# A minibinder against acyl-coenzyme A thioesterase 13

The target is acyl-coenzyme A thioesterase 13 from Pentapetalae: MEDDIPQKARKLLEGLSKGLGHELEAVTLEGMQVELAQKGLIRCNFVIPKHLSDQDGNWQAGAIAVLVDNVGAAAIFSSFGHLKASVAFDISYYSTAKIQEEVEIEAKVAGHKGKLASVVVKIKKKDSGEMIAMGKQWMTSVNVPQLSRL

The starting binder has 71 residues: EPRFRIRIVIRYRDVDPEDLKIVLIVFVFDFKGKRYSFDVDAESDSDDPDPRLSALFVAAYFAYKNLRLFQ

A model of the two together, with the target as the first chain:
């Protein structure tokens, strides 16, 4: 049933947020809360932990990239009901967030053509709406087993 | 205008359905009008079961490190 697919995407992300992924995903995503899961749209909230921050207390750019990857893939899964392989990312960093600040991660499928699907991920400070980063990801259908992330 | 931007392109080898292999990851870092490009040969160096995640983290880490070095 098509209503089950967004709930499966939520459950996959909730598993990662509880530390069930590979070490990098577990360290990066633990504590993330899925706020909304709909077909082609995933929204999550996240409070920046100290271990993902640099010496200045700023959220690391690598942790942001992992969120673009995983939340973006979940949004694509929520539209198509199967995992695809990532072929490209384009991530623009505008600002950052400090330890204990809350951010919103929103991934929305932007389109598809043939085997190729695209998603835009926007990361903002929750209360102010200030843009932290915007990521684009392209994924393609391949004849492969399910990838270990999502 | 962003502070910096990264782009990553991932290439796969012809696929064994049970063992997906990433053979090349190209990442490009753009900062203050200058472009830096790095290639990672994922086939030769990785016991990592998902080298794409490792490459994304490394690309973003290198972008962050270079931002600090160029200030």
């Amino acid at each position: 049933m098509e209503d089950d697919i967004p709930q499966k995407a939520r459950k996959l992300l909730e598993g990662l947020s509880k530390g069930l992924g590979h070490e990098l995903e577990a360290v990066t995503l633990e504590g993330m809360q899925v706020e909304l899961a709909q077909k082609g749209l995933i929204r999550c909230n996240f409070v920046i932990p100290k271990h993902l921050s640099d010496q200045d207390g700023n959220w690391q750019a690598g942790a942001i990239a992992v969120l673009v990857d995983n939340v973006g893939a979940a949004a694509i899964f929520s539209s198509f009901g199967h995992l695809k392989a990532s072929v490209a990312f384009d991530i623009s960093y505008y600002s950052t967030a400090k330890i204990q600040e809350e951010v919103e991660i929103e991934a929305k499928v932007a389109g598809h053509k043939g085997k190729l699907a695209s998603v835009v991920v926007k990361i903002k400070k929750k209360d102010s709406g200030e843009m932290i980063a915007m990521g684009k990801q392209w994924m393609t259908s391949v004849n492969v087993p399910q990838l270990s992330r999502l | 205008e962003p502070r910096f931007r990264i782009r990553i392109v991932i290439r796969y080898r012809d696929v064994d359905p049970e063992d997906l292999k990433i053979v090349l990851i190209v990442f490009v870092f753009d900062f203050k009008g200058k472009r830096y490009s790095f290639d990672v040969d994922a086939e030769s160096d990785s016991d990592d079961p998902d080298p794409r995640l490792s490459a994304l983290f490394v690309a973003a880490y290198f972008a962050y490190k270079n931002l600090r070095l160029f200030q």

The site combines a target strand, from Ala85 to Tyr93, with a neighboring helical surface that includes Leu24, Glu25, Ala61 and Asp69. The binder's first strand pairs with the target strand through backbone hydrogen bonds, while its helix lies against the helical surface. All structures and binding effects here are computed, and only experiments could confirm them.

## Round 1

In R7M/L20M/L56A/F57M, binder Arg7 starts against target Asp90, Leu56 against Asp69 and Phe89, and Phe57 against Leu24; Leu20 has no stable partner. Predicted binding is essentially unchanged. The pose shifts: Met7 and Met57 keep the old contacts, Ala56 loses target Phe89, and Met20 finds Val142. Gains and losses may cancel, and the starting design remains the parent.

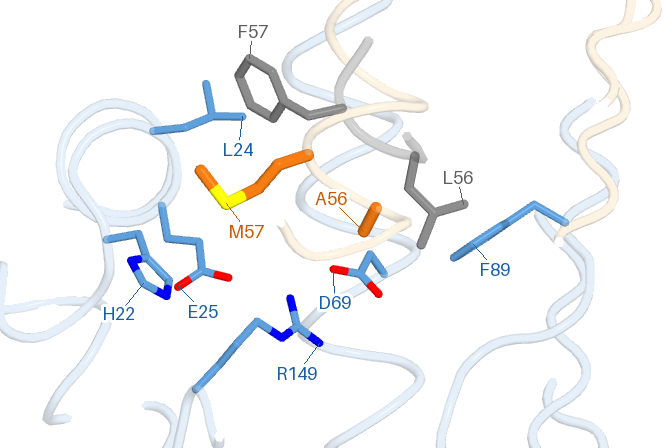
L56A/F57M near target Leu24, Asp69 and Phe89, with the old binder overlaid on the new pose; old side chains are gray, new ones orange and target residues blue. The close-ups each come from a single predicted structure, whose polar contacts are dashed; the text goes by what most predictions agree on, which may be fewer bonds.

## Round 2

I8V/V9I/I10D/V15I alters the paired strand and following loop. Binder Ile8 and Ile10 pack on target Phe89 and hydrogen-bond to the backbone at Phe89 and Val87, respectively. Val9 grazes the target, and Val15 makes no lasting contact. The variant is predicted to bind more weakly, with no reliable pose. Putting a carboxylate beside hydrophobic target residues is a plausible cause, though it is not tested alone.

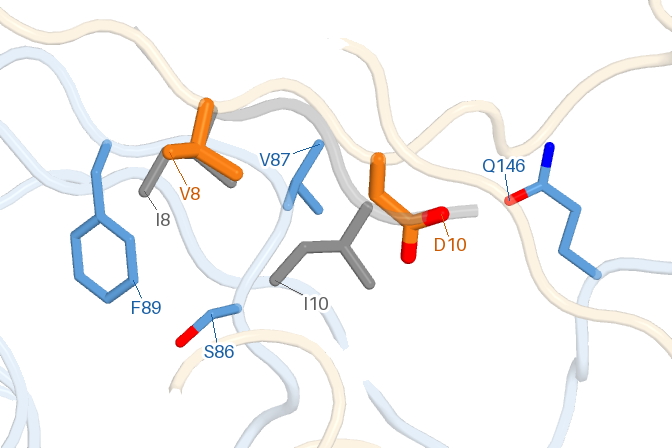
I10D/I8V beside target Ser86, Val87 and Phe89.

## Round 3

Next comes R3L/R7L/P49D/Y64D. Binder Arg3 rests on target Tyr94, Arg7 on Asp90, and Tyr64 brushes Asp54 and Ala61; Pro49 has no regular partner. The prediction is level with the parent, which stays. Both leucines preserve the arginines' contacts, suggesting that neither charge is needed here. Binder Asp64 sits unfavorably near target Asp54, perhaps offset by a new salt bridge from binder Arg52 to target Asp69.

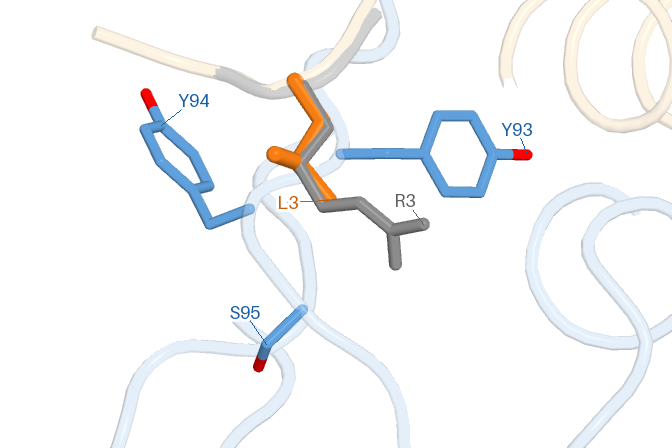
R3L alongside target Tyr93, Tyr94 and Ser95.

## Round 4

E1Y/R3E/I6L/D19I mainly affects the N-terminal end. Binder Glu1 skims target Tyr94, Arg3 packs on it, and Ile6 lies against Ile91 and Tyr93; Asp19 has no consistent contact. Predicted binding holds steady, and the parent is kept. Glu3 and Leu6 lose the packing but retain their backbone hydrogen bonds, which may matter more at these positions.

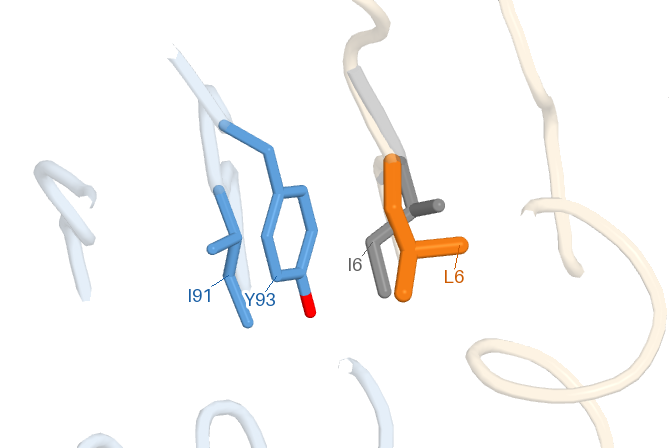
I6L next to target Ile91 and Tyr93.

## Round 5

V9F/A60G replaces two binder residues in only light contact: Val9 with target Val87 and Ala88, and Ala60 with Ala61, Gly62 and Ala65. This variant comes out ahead in the prediction and becomes the parent. Phe9 now packs on target Ala88, while Gly60 stays close to Ala61 and Gly62. The ring may cover more of the strand, and the missing methyl may let the helix settle, but their contributions cannot be separated.

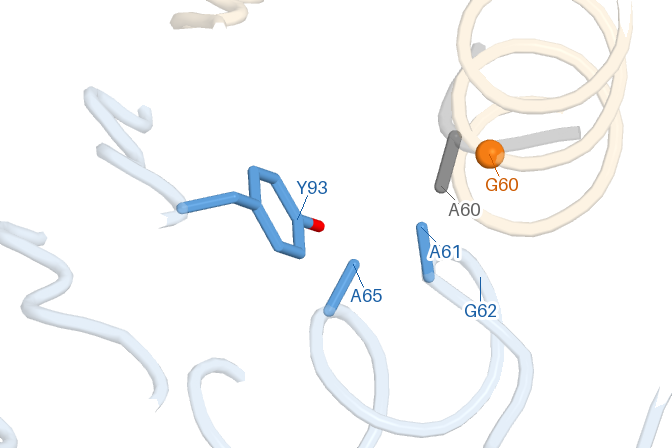
A60G opposite target Ala61, Gly62 and Ala65.

## Round 6

Before R3N/P17L/P49Q/Y64Q, binder Arg3 packs on target Tyr94, Pro17 on Val144, Pro49 on His22 and Tyr64 on Asp54. The variant ties with the parent in the prediction and is not kept. Asn3 hydrogen-bonds to the target's Tyr94 backbone, and Gln64 to Asp54 and the backbone of Trp59 and Ala61. Both proline contacts disappear, so the polar gains may merely compensate.

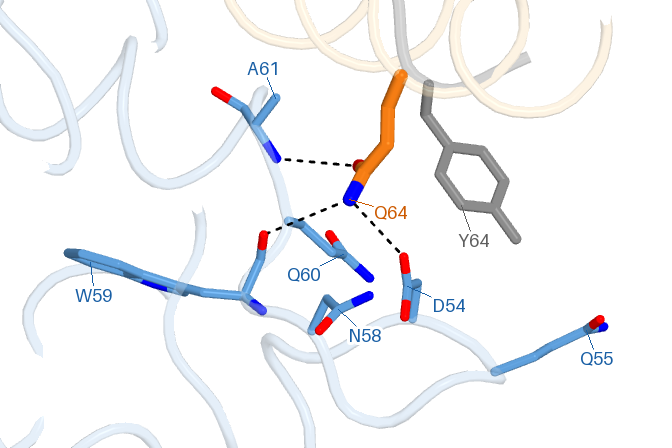
Y64Q among target Asp54, Trp59, Gln60 and Ala61.

## Round 7

I10R/S54A changes binder Ile10, which packs on target Ser86, Val87 and Phe89, and Ser54, which only grazes Leu24. The pair is predicted to weaken binding sharply, leaving no dependable pose. As in round 2, a charge at position 10 is the likelier culprit, since it replaces a branched hydrocarbon on a largely nonpolar patch.

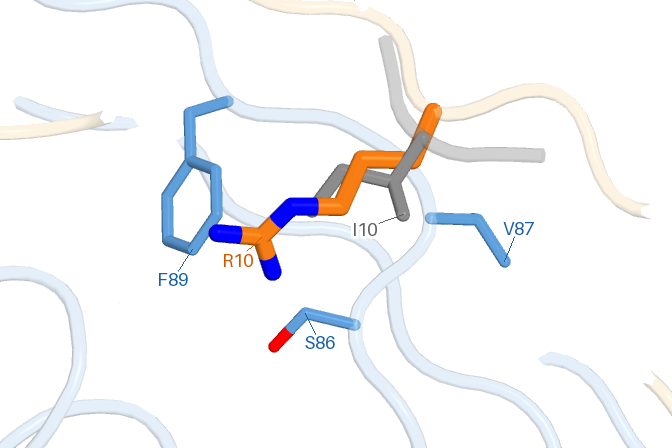
I10R facing target Ser86, Val87 and Phe89.

## Round 8

F4Y/Y12M/R52Y/R68L involves both strand and helix. Binder Phe4 packs on target Ala61 and Tyr93, and Tyr12 lies on Ala85 and hydrogen-bonds to the Ser86 backbone. Arg52 and Arg68 form salt bridges with target Asp69 and Asp56. The variant falls far behind in the prediction and cannot be placed with confidence. Removing those positive charges could well be costly, but any of the substitutions might contribute.

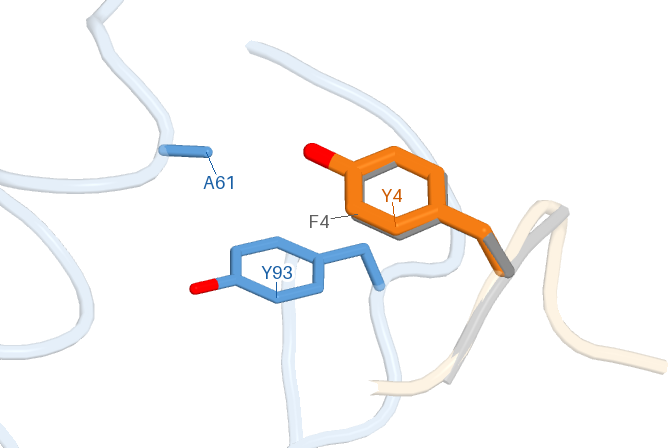
F4Y near target Ala61 and Tyr93.

## Round 9

In R3N/R5F/D50E/F57W, binder Arg3 starts on target Tyr94, Arg5 in a salt bridge with Asp90, Asp50 near the like-charged Glu25, and Phe57 against Gly62 and Ala63. The result is predicted to bind more tightly and takes over as parent.

Asn3 again bonds to the target's Tyr94 backbone, Phe5 packs on Asp90 and Ser92, and Trp57 lies on Leu24. The longer Glu50 hydrogen-bonds to target His22, apparently relieving the repulsion. Binder Arg7 now pairs with target Asp90, and Arg52 with Glu25. Better-matched charges may outweigh the packing lost at binder Phe4, Ile6 and Leu20, although no substitution can be credited alone.

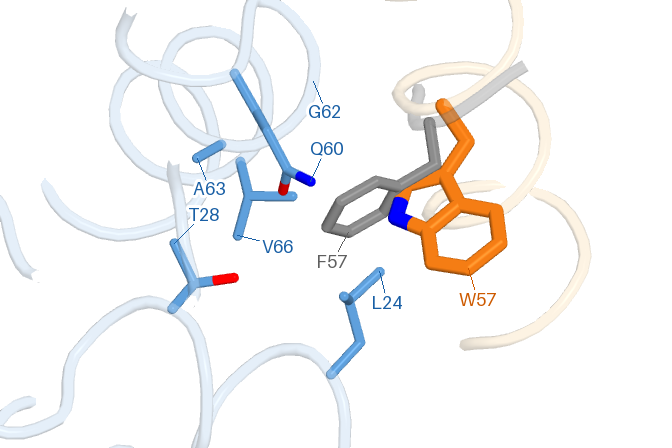
F57W with target Leu24, Gln60, Gly62 and Ala63.

## Round 10

F5W/I8S/P17F/L20A replaces binder Phe5, on target Asp90 and Ser92, and Ile8, on Phe89, along with two loop residues lacking stable contacts. Binding is predicted to be much weaker, and no convincing pose emerges. Serine offers less nonpolar surface than isoleucine and favors a strand less, so I8S is a reasonable suspect.

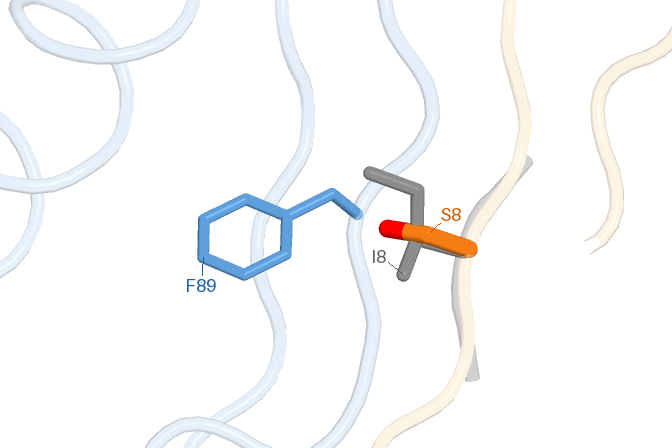
I8S beside target Phe89.

## Round 11

P2K/R7K puts lysine in place of binder Pro2, which packs on target Ser92 and Tyr94, and Arg7, which pairs with Asp90. The variant comes out far behind in the prediction, without a trustworthy pose. Earlier variants tolerated methionine and leucine at position 7, which casts suspicion on losing the rigid proline. However, Arg7 has since gained its salt bridge, so the cause remains open.

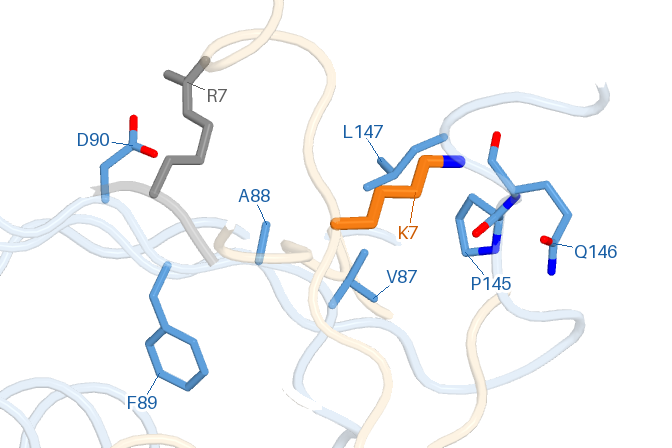
R7K near target Ala88, Phe89 and Asp90, with the variant overlaid on the earlier design's pose.

## Round 12

F5R/V15E/P17Y/R68K restores the original residue at position 5. In the parent, binder Phe5 covers target Asp90 and Ser92, Arg68 pairs with Asp56, and Val15 and Pro17 have no steady partners. The combination is predicted to strengthen binding and is carried forward.

Binder Arg5 takes the Asp90 salt bridge back from Arg7, Lys68 preserves the one to Asp56, and Glu15 stays free. Tyr17 packs on target Val87 and Thr140 and makes a backbone hydrogen bond to Lys84. Nearby, binder Asp16 pairs with target Lys115, and Leu20 packs on Lys84. Recruiting this loop probably explains the gain, though the substitutions are not tested separately.

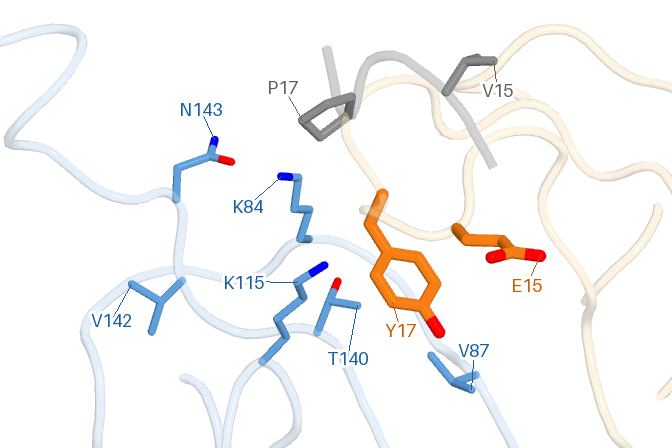
P17Y/V15E near target Lys84, Val87, Lys115 and Thr140.

## Round 13

P49D/L53S changes the binder helix where Pro49 and Leu53 both meet target His22, and Leu53 also covers Glu25. The variant is predicted to bind far more weakly. Asp49 loses contact, Ser53 only skims the surface, and the binder's Glu50 bond to His22 and Arg52 bridge to Glu25 disappear. Variants with aspartate or glutamine at 49 held level earlier, so losing the leucine's bulk is the likelier explanation.

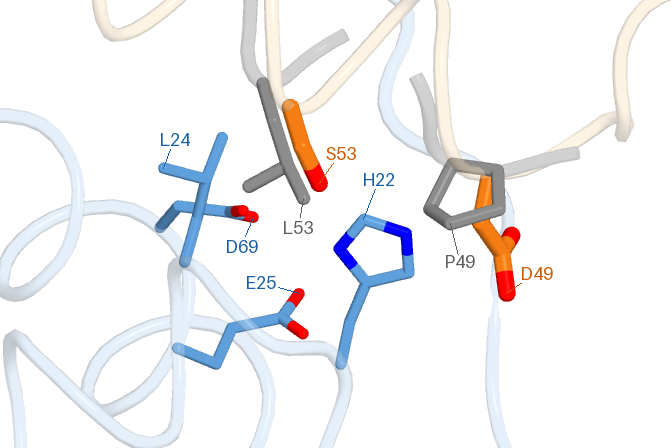
L53S/P49D opposite target His22, Leu24 and Glu25.

## Round 14

R5Y/L53K replaces binder Arg5, paired with target Asp90, and Leu53, packed on His22 and Glu25. It comes out behind in the prediction. Tyr5 hydrogen-bonds to target Asp90, and Lys53 forms a salt bridge with Glu25 but leaves His22. Binder Asp16 also loses target Lys115, and Leu20 loses Lys84 and Ala85. The new ion pair apparently cannot make up for these losses.

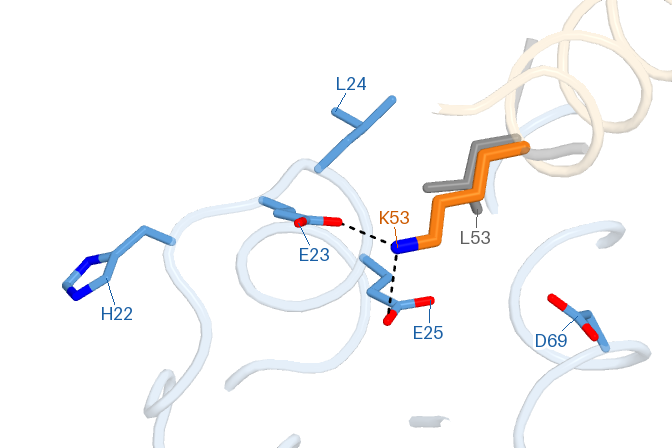
L53K near target His22, Leu24 and Glu25.

## Round 15

Going into I10R/L53F/W57L/Y64N, binder Ile10 packs on target Ser86 and Val87, Leu53 on His22 and Glu25, Trp57 on Leu24, Gln60 and Gly62, and Tyr64 on Asp54. Predicted binding weakens greatly. Arg10 keeps the backbone pairing and Phe53 adds target Leu24, but Leu57 retains only Leu24 and Asn64 leaves Asp54. The binder loop's contacts with target Lys115 and Val87 also go. A charge at 10 and reduced helix coverage could both contribute.

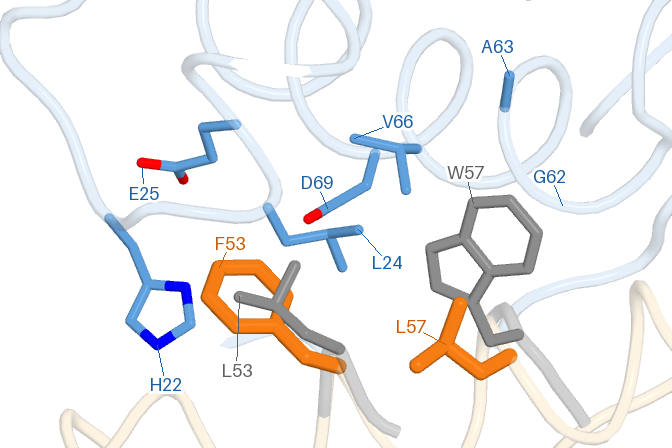
L53F/W57L against target His22, Leu24, Glu25 and Gly62.

## Round 16

E1R/F4M/I6L/R52Q alters binder Glu1, which brushes target Tyr94, Phe4 and Ile6, which pair with the target backbone, and Arg52, which bridges Glu25 and Asp69 and packs on Phe89. The prediction puts this variant far behind. Strand pairing survives, but Gln52 offers only hydrogen bonds to target Asp69 and Ser86, and the loop again loses Lys115. A neutral amide probably suits this acidic patch less well than arginine, consistent with round 8.

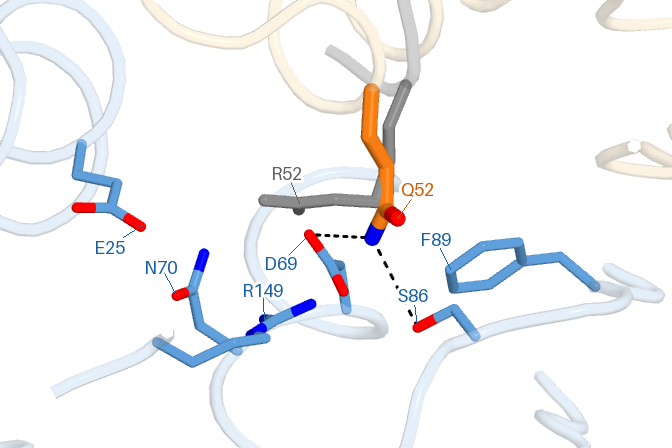
R52Q among target Glu25, Asp69, Ser86 and Phe89.

## Round 17

N3L/L56I changes binder Asn3, hydrogen-bonded to the target's Tyr94 backbone, and Leu56, packed on Ala65, Asp69 and Phe89. The pair is predicted to weaken binding substantially. Leu3 trades that bond for packing, and Ile56 keeps its neighbors and adds target Val66, while binder Asp16 and Leu20 lose their partners. Isoleucine's branching may unsettle the helix, but earlier variants tolerated Leu3 and Ala56, and the local contacts do not explain so large a drop.

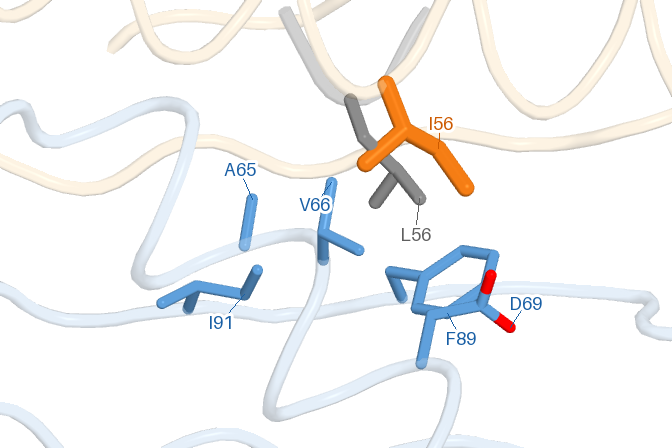
L56I beside target Ala65, Val66, Asp69 and Phe89.

## What this target wants

The best design is the round 12 variant: EPNFRIRIFIRYRDEDYEDLKIVLIVFVFDFKGKRYSFDVDAESDSDDPEPRLSALWVAGYFAYKNLKLFQ

It carries R3N/V9F/V15E/P17Y/D50E/F57W/A60G/R68K, has a confidently modelled interface, and is predicted to bind far more tightly than the starting design.

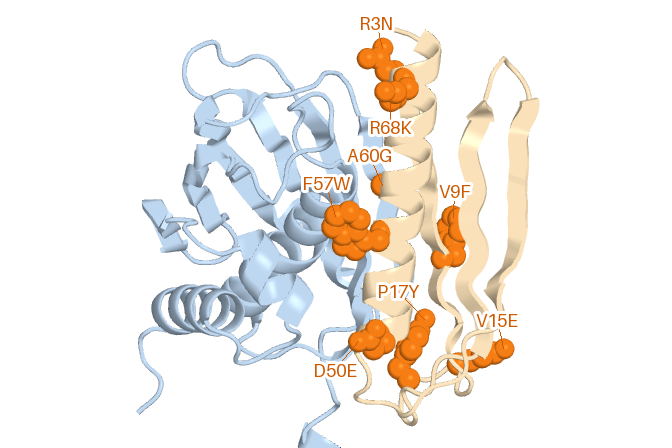
The final complex, with the target pale blue, the binder pale orange and side chains that differ from the start shown as orange spheres.

The predictions favor a binder strand paired along target Val87 to Tyr93, with hydrophobic isoleucines at binder positions 8 and 10, phenylalanine at 9, and arginine at 5 or 7 to meet target Asp90. They also favor an engaged loop, with binder Tyr17 on target Val87 and Thr140, and Asp16 paired with Lys115.

On the binder helix, the preferred arrangement is Arg52 between target Glu25 and Asp69, Glu50 and Leu53 at His22, Leu56 on Phe89, and the broad Trp57 ring over Leu24. Glycine at 60 and a positive residue at 68, facing target Asp56, complete it.

The predictions argue against charge at binder position 10, smaller residues at 8, a neutral residue at 52, and replacing Leu53, with more tentative cautions about changing Pro2 or Phe4. Because substitutions always came in groups, these preferences are inferences, strongest where several rounds agree.